Computed binder rounds against a Bacteroidales mobilization protein

The target is a mobilization protein from Bacteroidales; the sequence shown may be one domain of it.
Target sequence: MQQRISALESQNEELVRQIETMEWTHREERTKFNEYMDKIQRYFPYVDKLLPLIDFCRNTLKFSERVVQELCKLKKVRLKGDFYSPEFNRKFRDESAAFSFEEDKNRKGHYHICMNDIPLVQWFRQKANEWRNCLGITPTKQDKRLKI
Starting binder sequence: NKSFSESSYISEFIRLLADLLLALLETKMSKGDDKDAEKYVEIIIKIREKAKKNPDQPYEFMDELIDILEKIFEKQ

Folding the sequences together gives this model.
């Protein structure tokens, strides 16, 4: 029993040392990253504003590297497919969606993803409202009218 | 941040930087004065693929990308 307690204490001490080493490495890498970002921003002052959008395109919308490269040129890219909305946890279909990164008119230097010339969040919300209205009209009204 | 690997995050940033540099170089190539641009495109593609394959060692490629970036913009 005492030997088991001592072994657990030794394991805990080793885990603490490992965590502290990982935390030190993390701070050092973040410092290097910030130094590189400062150098890059001299030539690409908008790059830090595009990183979250590119991450969303790759990891949430699952865009190919070719599509991401074209969006980084600040050009429109037309895609056909189903596009995932995290807000509604569902995909919405569009047969010819035009995607772009656009600068916010009210916040200079801030960018957002546009789909069909409106912010992507707004496009998803419009489609979600259309879907709710369709469900509310079709099944409930039809059934009640036949019974009455 | 702990659910997101630091090496993976930095690897994603290197791929983003590579994609941005490739986009700029493609614009230079389409204007027809692009001999140096083709050389840099090959190097950037290799670095992007190495960063994708080696997410645990991201910084060995960053100095090379920064050097290319500085050479591209010295000519403007």
């Amino acid at each position: 029993m005492q030997q088991r307690i001592s072994a657990l204490e030794s394991q805990n001490e080793e885990l603490v040392r490992q965590i502290e080493t990982m935390e030190w490495t993390h701070r050092e890498e973040r410092t290097k990253f910030n130094e590189y970002m400062d150098k890059i921003q001299r030539y690409f002052p908008y790059v830090d504003k595009l990183l979250p959008l590119i991450d969303f395109c790759r990891n949430t919308l699952k865009f190919s590297e070719r599509v991401v490269q074209e969006l980084c040129k600040l050009k429109k890219v037309r895609l056909k497919g189903d596009f995932y909305s995290p807000e509604f946890n569902r995909k919405f279909r569009d047969e010819s969606a035009a995607f772009s990164f656009e600068e916010d008119k009210n916040r200079k230097g801030h960018y957002h993803i546009c789909m069909n010339d409106i912010p992507l969040v707004q496009w998803f919300r419009q489609k979600a409202n259309e879907w709710r209205n369709c469900l509310g009209i079709t099944p409930t009204k039809q059934d009640k009218r036949l019974k009455i | 941040n702990k659910s997101f690997s630091e090496s993976s995050y930095i690897s994603e940033f290197i791929r983003l930087l590579a994609d941005l540099l490739l986009a700029l170089l493609e614009t230079k190539m389409s204007k027809g004065d692009d001999k140096d641009a083709e050389k840099y495109v090959e190097i950037i593609i290799k670095i992007r693929e190495k960063a994708k394959k080696n997410p645990d060692q991201p910084y060995e490629f960053m100095d090379e990308l920064i050097d290319i970036l500085e050479k591209i913009f010295e000519k403007q």
The structures and binding outcomes described here all come from computer prediction, not from laboratory measurement.

The first round makes the swaps D63->P/E70->I, both in helix 3 of the binder. The model finds no dependable placement for the parent sequence on the target, so neither D63 nor E70 can be given a contact. The pair is expected to hurt binding, and the new binder has no reliable placement either. Proline fits poorly inside a helix, which may contribute, but E70->I changes too and the two effects cannot be separated. The parent sequence stays as it is.

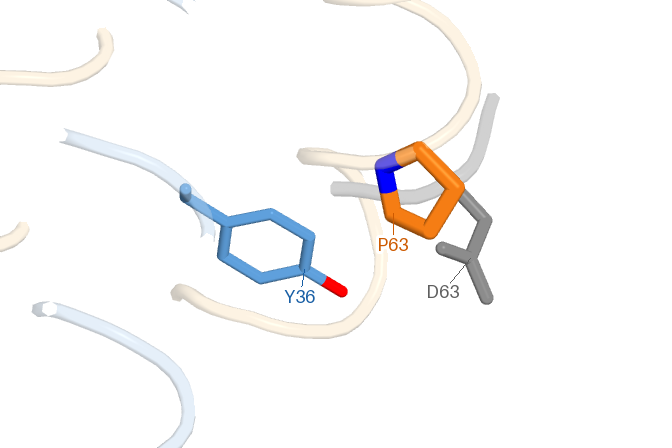
Close-up of D63->P with target residue Y36 drawn; the old side chain is gray, the new one orange and the target's residues blue. The close-ups each come from a single predicted structure, whose polar contacts are dashed; a bond that most other predictions lack is treated as absent in the text.

The next round takes D19->S/L21->Q, two positions close together in helix 1. Neither old residue has a contact that can be trusted. Predicted affinity decreases, and still no trustworthy contacts appear. One swap removes a negative charge and the other replaces a greasy side chain with a polar one; either loss could matter, and the round does not say which. The parent sequence is kept.

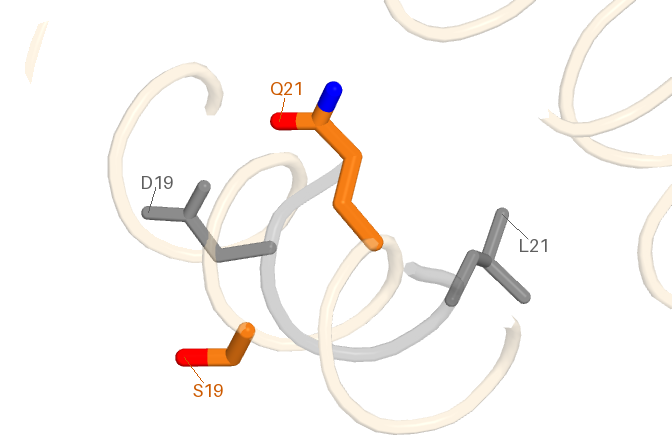
Close-up of D19->S/L21->Q, with the old binder laid onto the new pose and no target residue close enough to be drawn.

Now E12->P/I66->Y, one swap in helix 1 and one in helix 3. What E12 and I66 touch is again unresolved. The double swap makes a poorer predicted binder, with its placement still uncertain. Proline may disturb helix 1, while tyrosine is bulkier than isoleucine and carries a polar hydroxyl, so blame cannot be assigned to one of them. The parent sequence is unchanged.

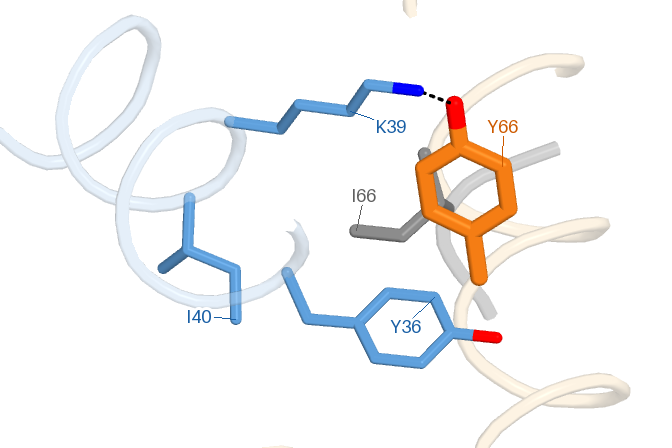
Close-up of I66->Y with target residues Y36, K39 and I40 drawn.

A single swap follows, A23->L in helix 1. The small A23 has no dependable contact to describe. The change is computed to be unfavorable, and L23 gains no contact that can be relied on. The added bulk may be unwelcome at this position, though no contacts are available to confirm it. The parent sequence stands.

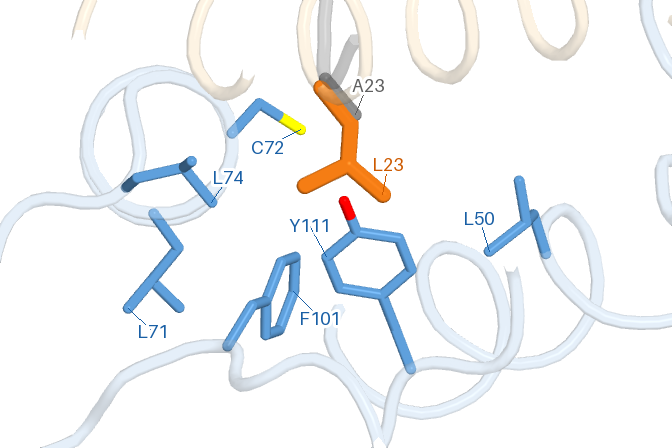
Close-up of A23->L, with the old binder laid onto the new pose and target residues L50, L71, C72, L74, F101 and Y111 drawn.

In helix 3, the swap is L69->Y. The partners of L69 are not established in the parent sequence. Tyrosine here is predicted to diminish binding, and its own partners remain unknown. It is larger and more rigid than leucine, so a poor fit is a reasonable guess. The swap is not carried forward.

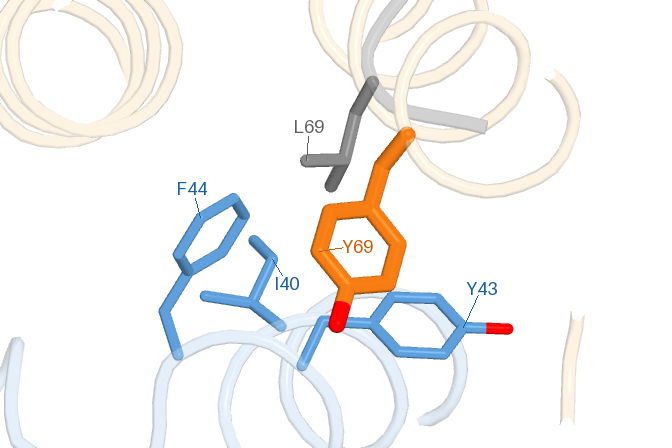
Close-up of L69->Y with target residues I40, Y43 and F44 drawn.

Back in helix 1, this round tries L20->D. L20 is a greasy residue whose surroundings in the complex are unsettled. The swap is expected to hurt binding, and D20 has no reliable contact. A negative charge is costly to bury, which would explain the result if position 20 faces a greasy surface. The parent sequence remains in place.

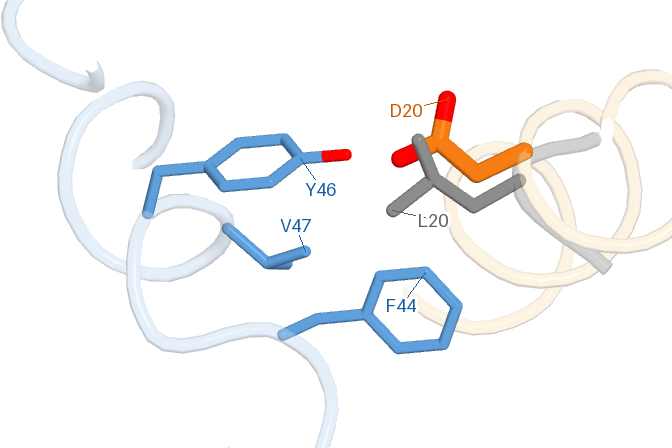
Close-up of L20->D, with the old binder laid onto the new pose and target residues F44, Y46 and V47 drawn.

This round pairs A23->R/R48->I, in helices 1 and 2. Neither A23 nor R48 has a contact that can be assigned. Together they give a poorer predicted binder, again without a dependable placement. R23 is long and charged where alanine is small, and I48 gives up a positive charge; the round cannot tell these effects apart. Neither swap is kept.

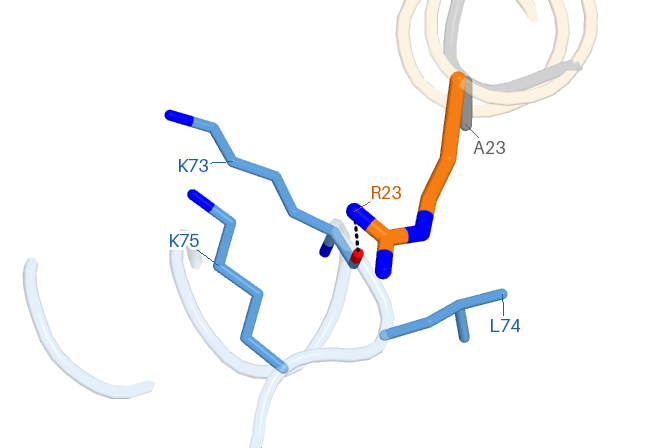
Close-up of A23->R, with the old binder laid onto the new pose and target residues K73, L74 and K75 drawn.

Next comes E6->P, early in helix 1. E6 has no established role at the interface. The predicted outcome hardly moves, and P6 has no clear role either. Proline is usually easier to accommodate near the start of a helix than in its middle, which may be why little changes. The parent sequence is retained.

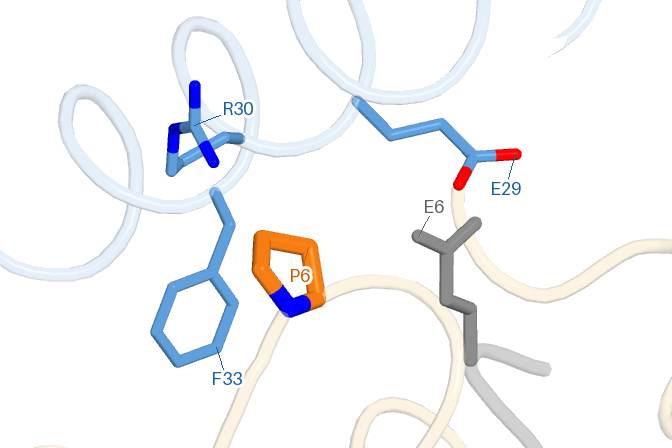
Close-up of E6->P, with the old binder laid onto the new pose and target residues E29, R30 and F33 drawn.

K2->A removes a positive charge from the loop at the start of the binder. No contact is known for K2. Predicted binding is about level with that of the parent sequence, and A2 has no contact that can be trusted. Chain ends are often flexible, so a side chain here may simply count for little. The swap is dropped.

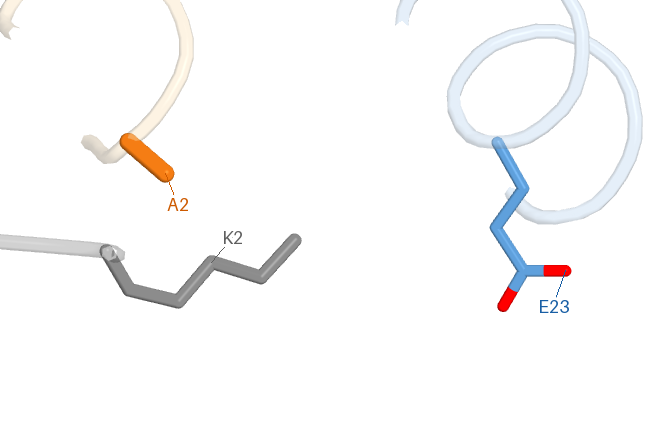
Close-up of K2->A with target residue E23 drawn.

This round combines N1->D/M62->L, at the first residue and in helix 3. The contacts of both old residues are undetermined. The pair is computed to be neither clearly favorable nor clearly unfavorable, and the placement stays unresolved. Methionine and leucine are both greasy and similar in size, which fits a small effect at position 62. The parent sequence does not change.

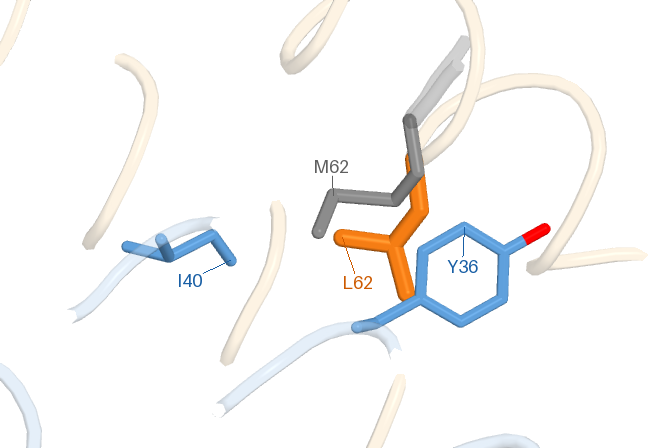
Close-up of M62->L with target residues Y36 and I40 drawn.

Position 23 in helix 1 comes up once more, this time as A23->G. As before, A23 has no contact that can be assigned. The swap is predicted to boost binding by a large margin, and the model now gives the complex a usable placement. G23 itself only grazes target K73, so its own contacts do not account for the size of the gain. Glycine's lack of a side chain may leave room for a closer approach, in keeping with the poorer predictions for the larger L23 and R23. G23 is carried forward in the parent sequence.

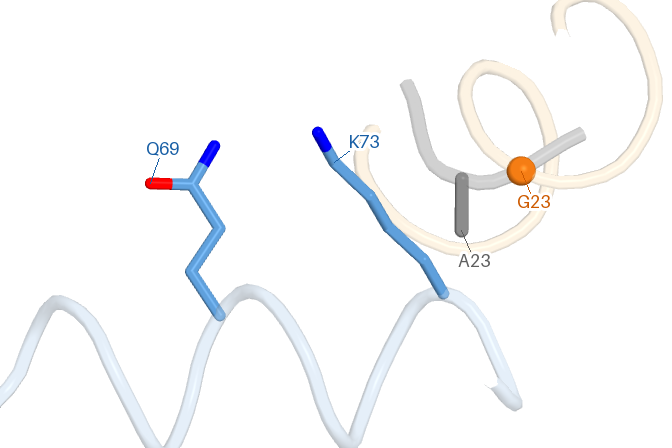
Close-up of A23->G with target residues Q69 and K73 drawn.

The next swaps are D63->E/L69->M, both in helix 3. In the current parent sequence, D63 hydrogen-bonds to target Y36 and lies against it, while L69 sits against target I40, Y43 and F44. Predicted affinity increases greatly. Yet E63 keeps the bond and contact with Y36, and M69 keeps the same three neighbors, so the contacts do not explain the gain. Both swaps preserve the character of the old residue, acidic or greasy, while changing its shape, and a better fit is possible. Credit cannot be divided between them. Both are carried forward.

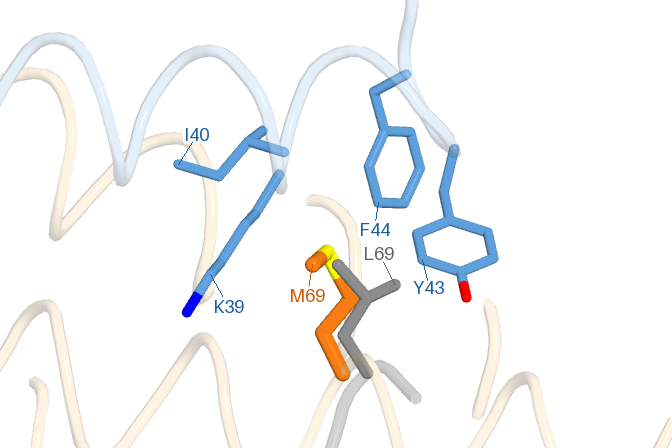
Close-up of L69->M with target residues K39, I40, Y43 and F44 drawn.

Helix 1 takes two swaps, I10->L/L17->H. I10 rests on target F33, and L17 nestles against target I40 and F44. The combination is computed to be strongly unfavorable, and the model no longer finds a dependable placement, so both sets of contacts are gone. Histidine is more polar than leucine and probably suits greasy I40 and F44 less well, but the contribution of I10->L is not isolated. The parent sequence keeps I10 and L17.

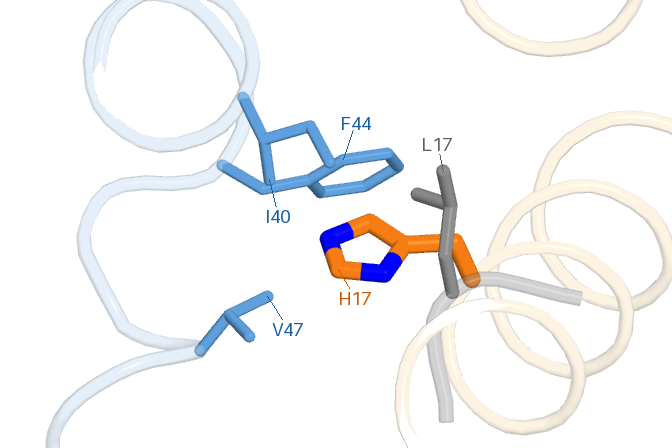
Close-up of L17->H with target residues I40, F44 and V47 drawn.

Y59->M falls in helix 3. The side chain of Y59 hydrogen-bonds to the backbone of target E29 and also touches E29, F33 and Y36. The swap leaves predicted binding nearly unchanged. M59 loses the hydrogen bond and the contact with E29, keeps F33 and Y36, and adds K32. Methionine's greasy, flexible side chain may make up for the lost bond. Y59 stays in the parent sequence.

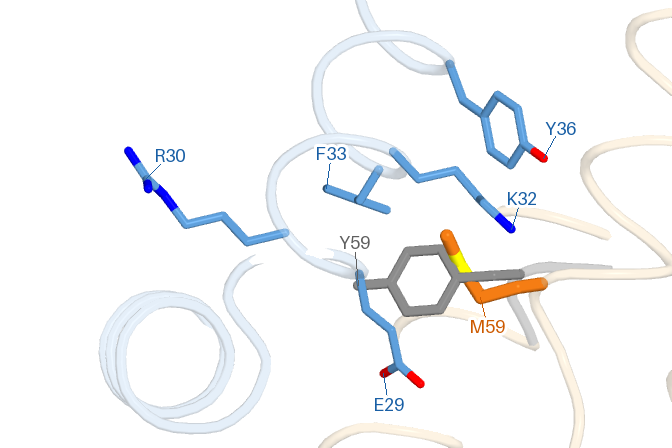
Close-up of Y59->M with target residues E29, R30, K32, F33 and Y36 drawn.

This round joins L22->V/I45->E, in helices 1 and 2. L22 leans on target K73, while I45 has no lasting contact with the target. The predicted result is much the same as before. V22 still meets K73, and E45 makes a faint contact with target Q69 and K73. Elsewhere, D19 loses its hydrogen bond to Q69, and E26 loses both its contact and its salt bridge with K73. The negative charge of E45 near positive K73 may offset part of that loss. Neither swap is adopted.

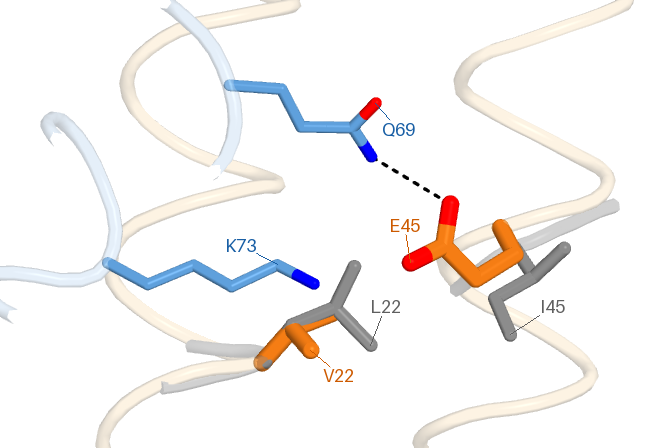
Close-up of L22->V/I45->E with target residues Q69 and K73 drawn.

F13->K puts a positive charge in helix 1. F13 is well surrounded, touching target F33, M37, V47, D48 and L51. Even so, predicted binding barely differs from that of the parent sequence. K13 keeps only F33, and the binder shifts on the target: Y9 loses F33 and L51, I10 trades F33 for E29, and I14 gains F33 and Y36. The new greasy contacts of I14 may compensate for some of what is lost. F13 is retained.

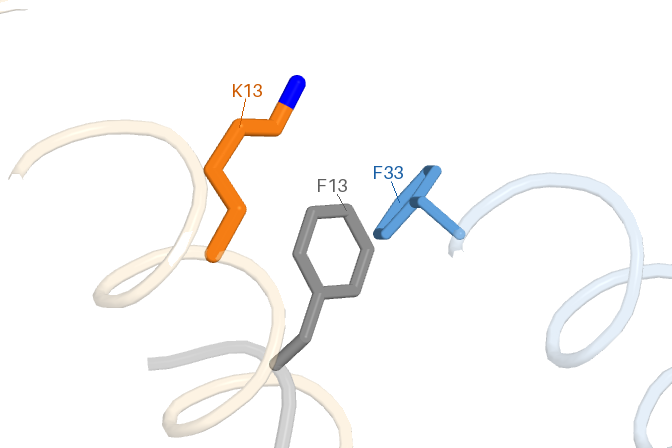
Close-up of F13->K, with the old binder laid onto the new pose and target residue F33 drawn.

The swap D19->I replaces an acidic residue in helix 1 with a greasy one. D19 hydrogen-bonds to target Q69 and touches both Q69 and C72. The change is expected to hurt binding badly. I19 still touches Q69 but loses the hydrogen bond and C72. The binder also shifts, costing L20 its contact with L74, and L22 and E26 theirs with K73. Isoleucine's side chain cannot hydrogen-bond, a likely part of the cause. D19 stays.

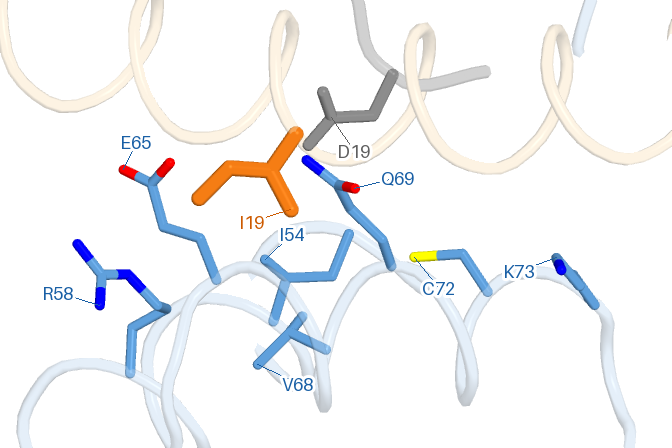
Close-up of D19->I with target residues I54, R58, E65, V68, Q69, C72 and K73 drawn.

The best predicted design is therefore the parent sequence carrying A23->G, D63->E and L69->M.
Final binder sequence: NKSFSESSYISEFIRLLADLLLGLLETKMSKGDDKDAEKYVEIIIKIREKAKKNPDQPYEFMEELIDIMEKIFEKQ

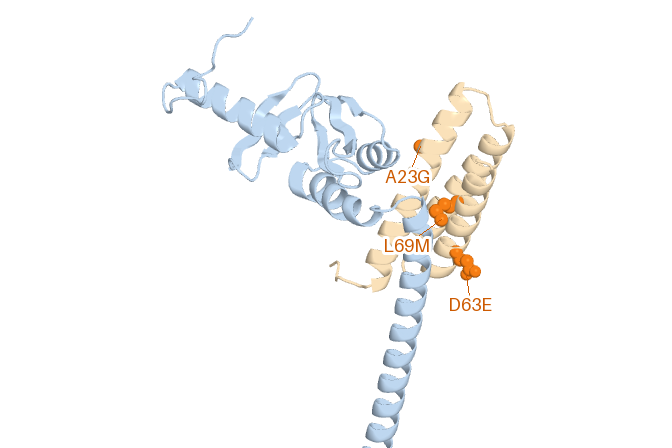
The whole final complex, with the target pale blue, the binder pale orange and the side chains that differ from the start shown as orange spheres.

For this target, the predictions favor a binder that lays two helices along a largely greasy surface. In helix 1, Y9, I10, F13, L16, L17, L20 and L21 cover target residues including F33, I40, F44, V47, L50, L51 and I54, so greasy or aromatic side chains suit these positions. In helix 3, Y59, M62, I66, M69 and F73 do similar work around F33, Y36, I40, Y43 and F44. Not every contact is equally sensitive: K13 and M59 are each predicted to do about as well as the residues they replace.

Polar and charged groups are favored where they have a partner. D19 pairs with Q69, and E63 with Y36. E12 forms a modelled salt bridge with R58, as E26 does with K73 and K75, so acidic side chains fit this positively charged edge.

Position 23 favors glycine, and larger side chains look unwelcome there, though R23 was tried only alongside another swap. The predictions also advise against isoleucine at 19, aspartate at 20 and tyrosine at 69. Histidine at 17 and proline at 12 or 63 are best treated with caution, since each came with a second swap. The same doubt covers the gain from E63 and M69, which were tried only together.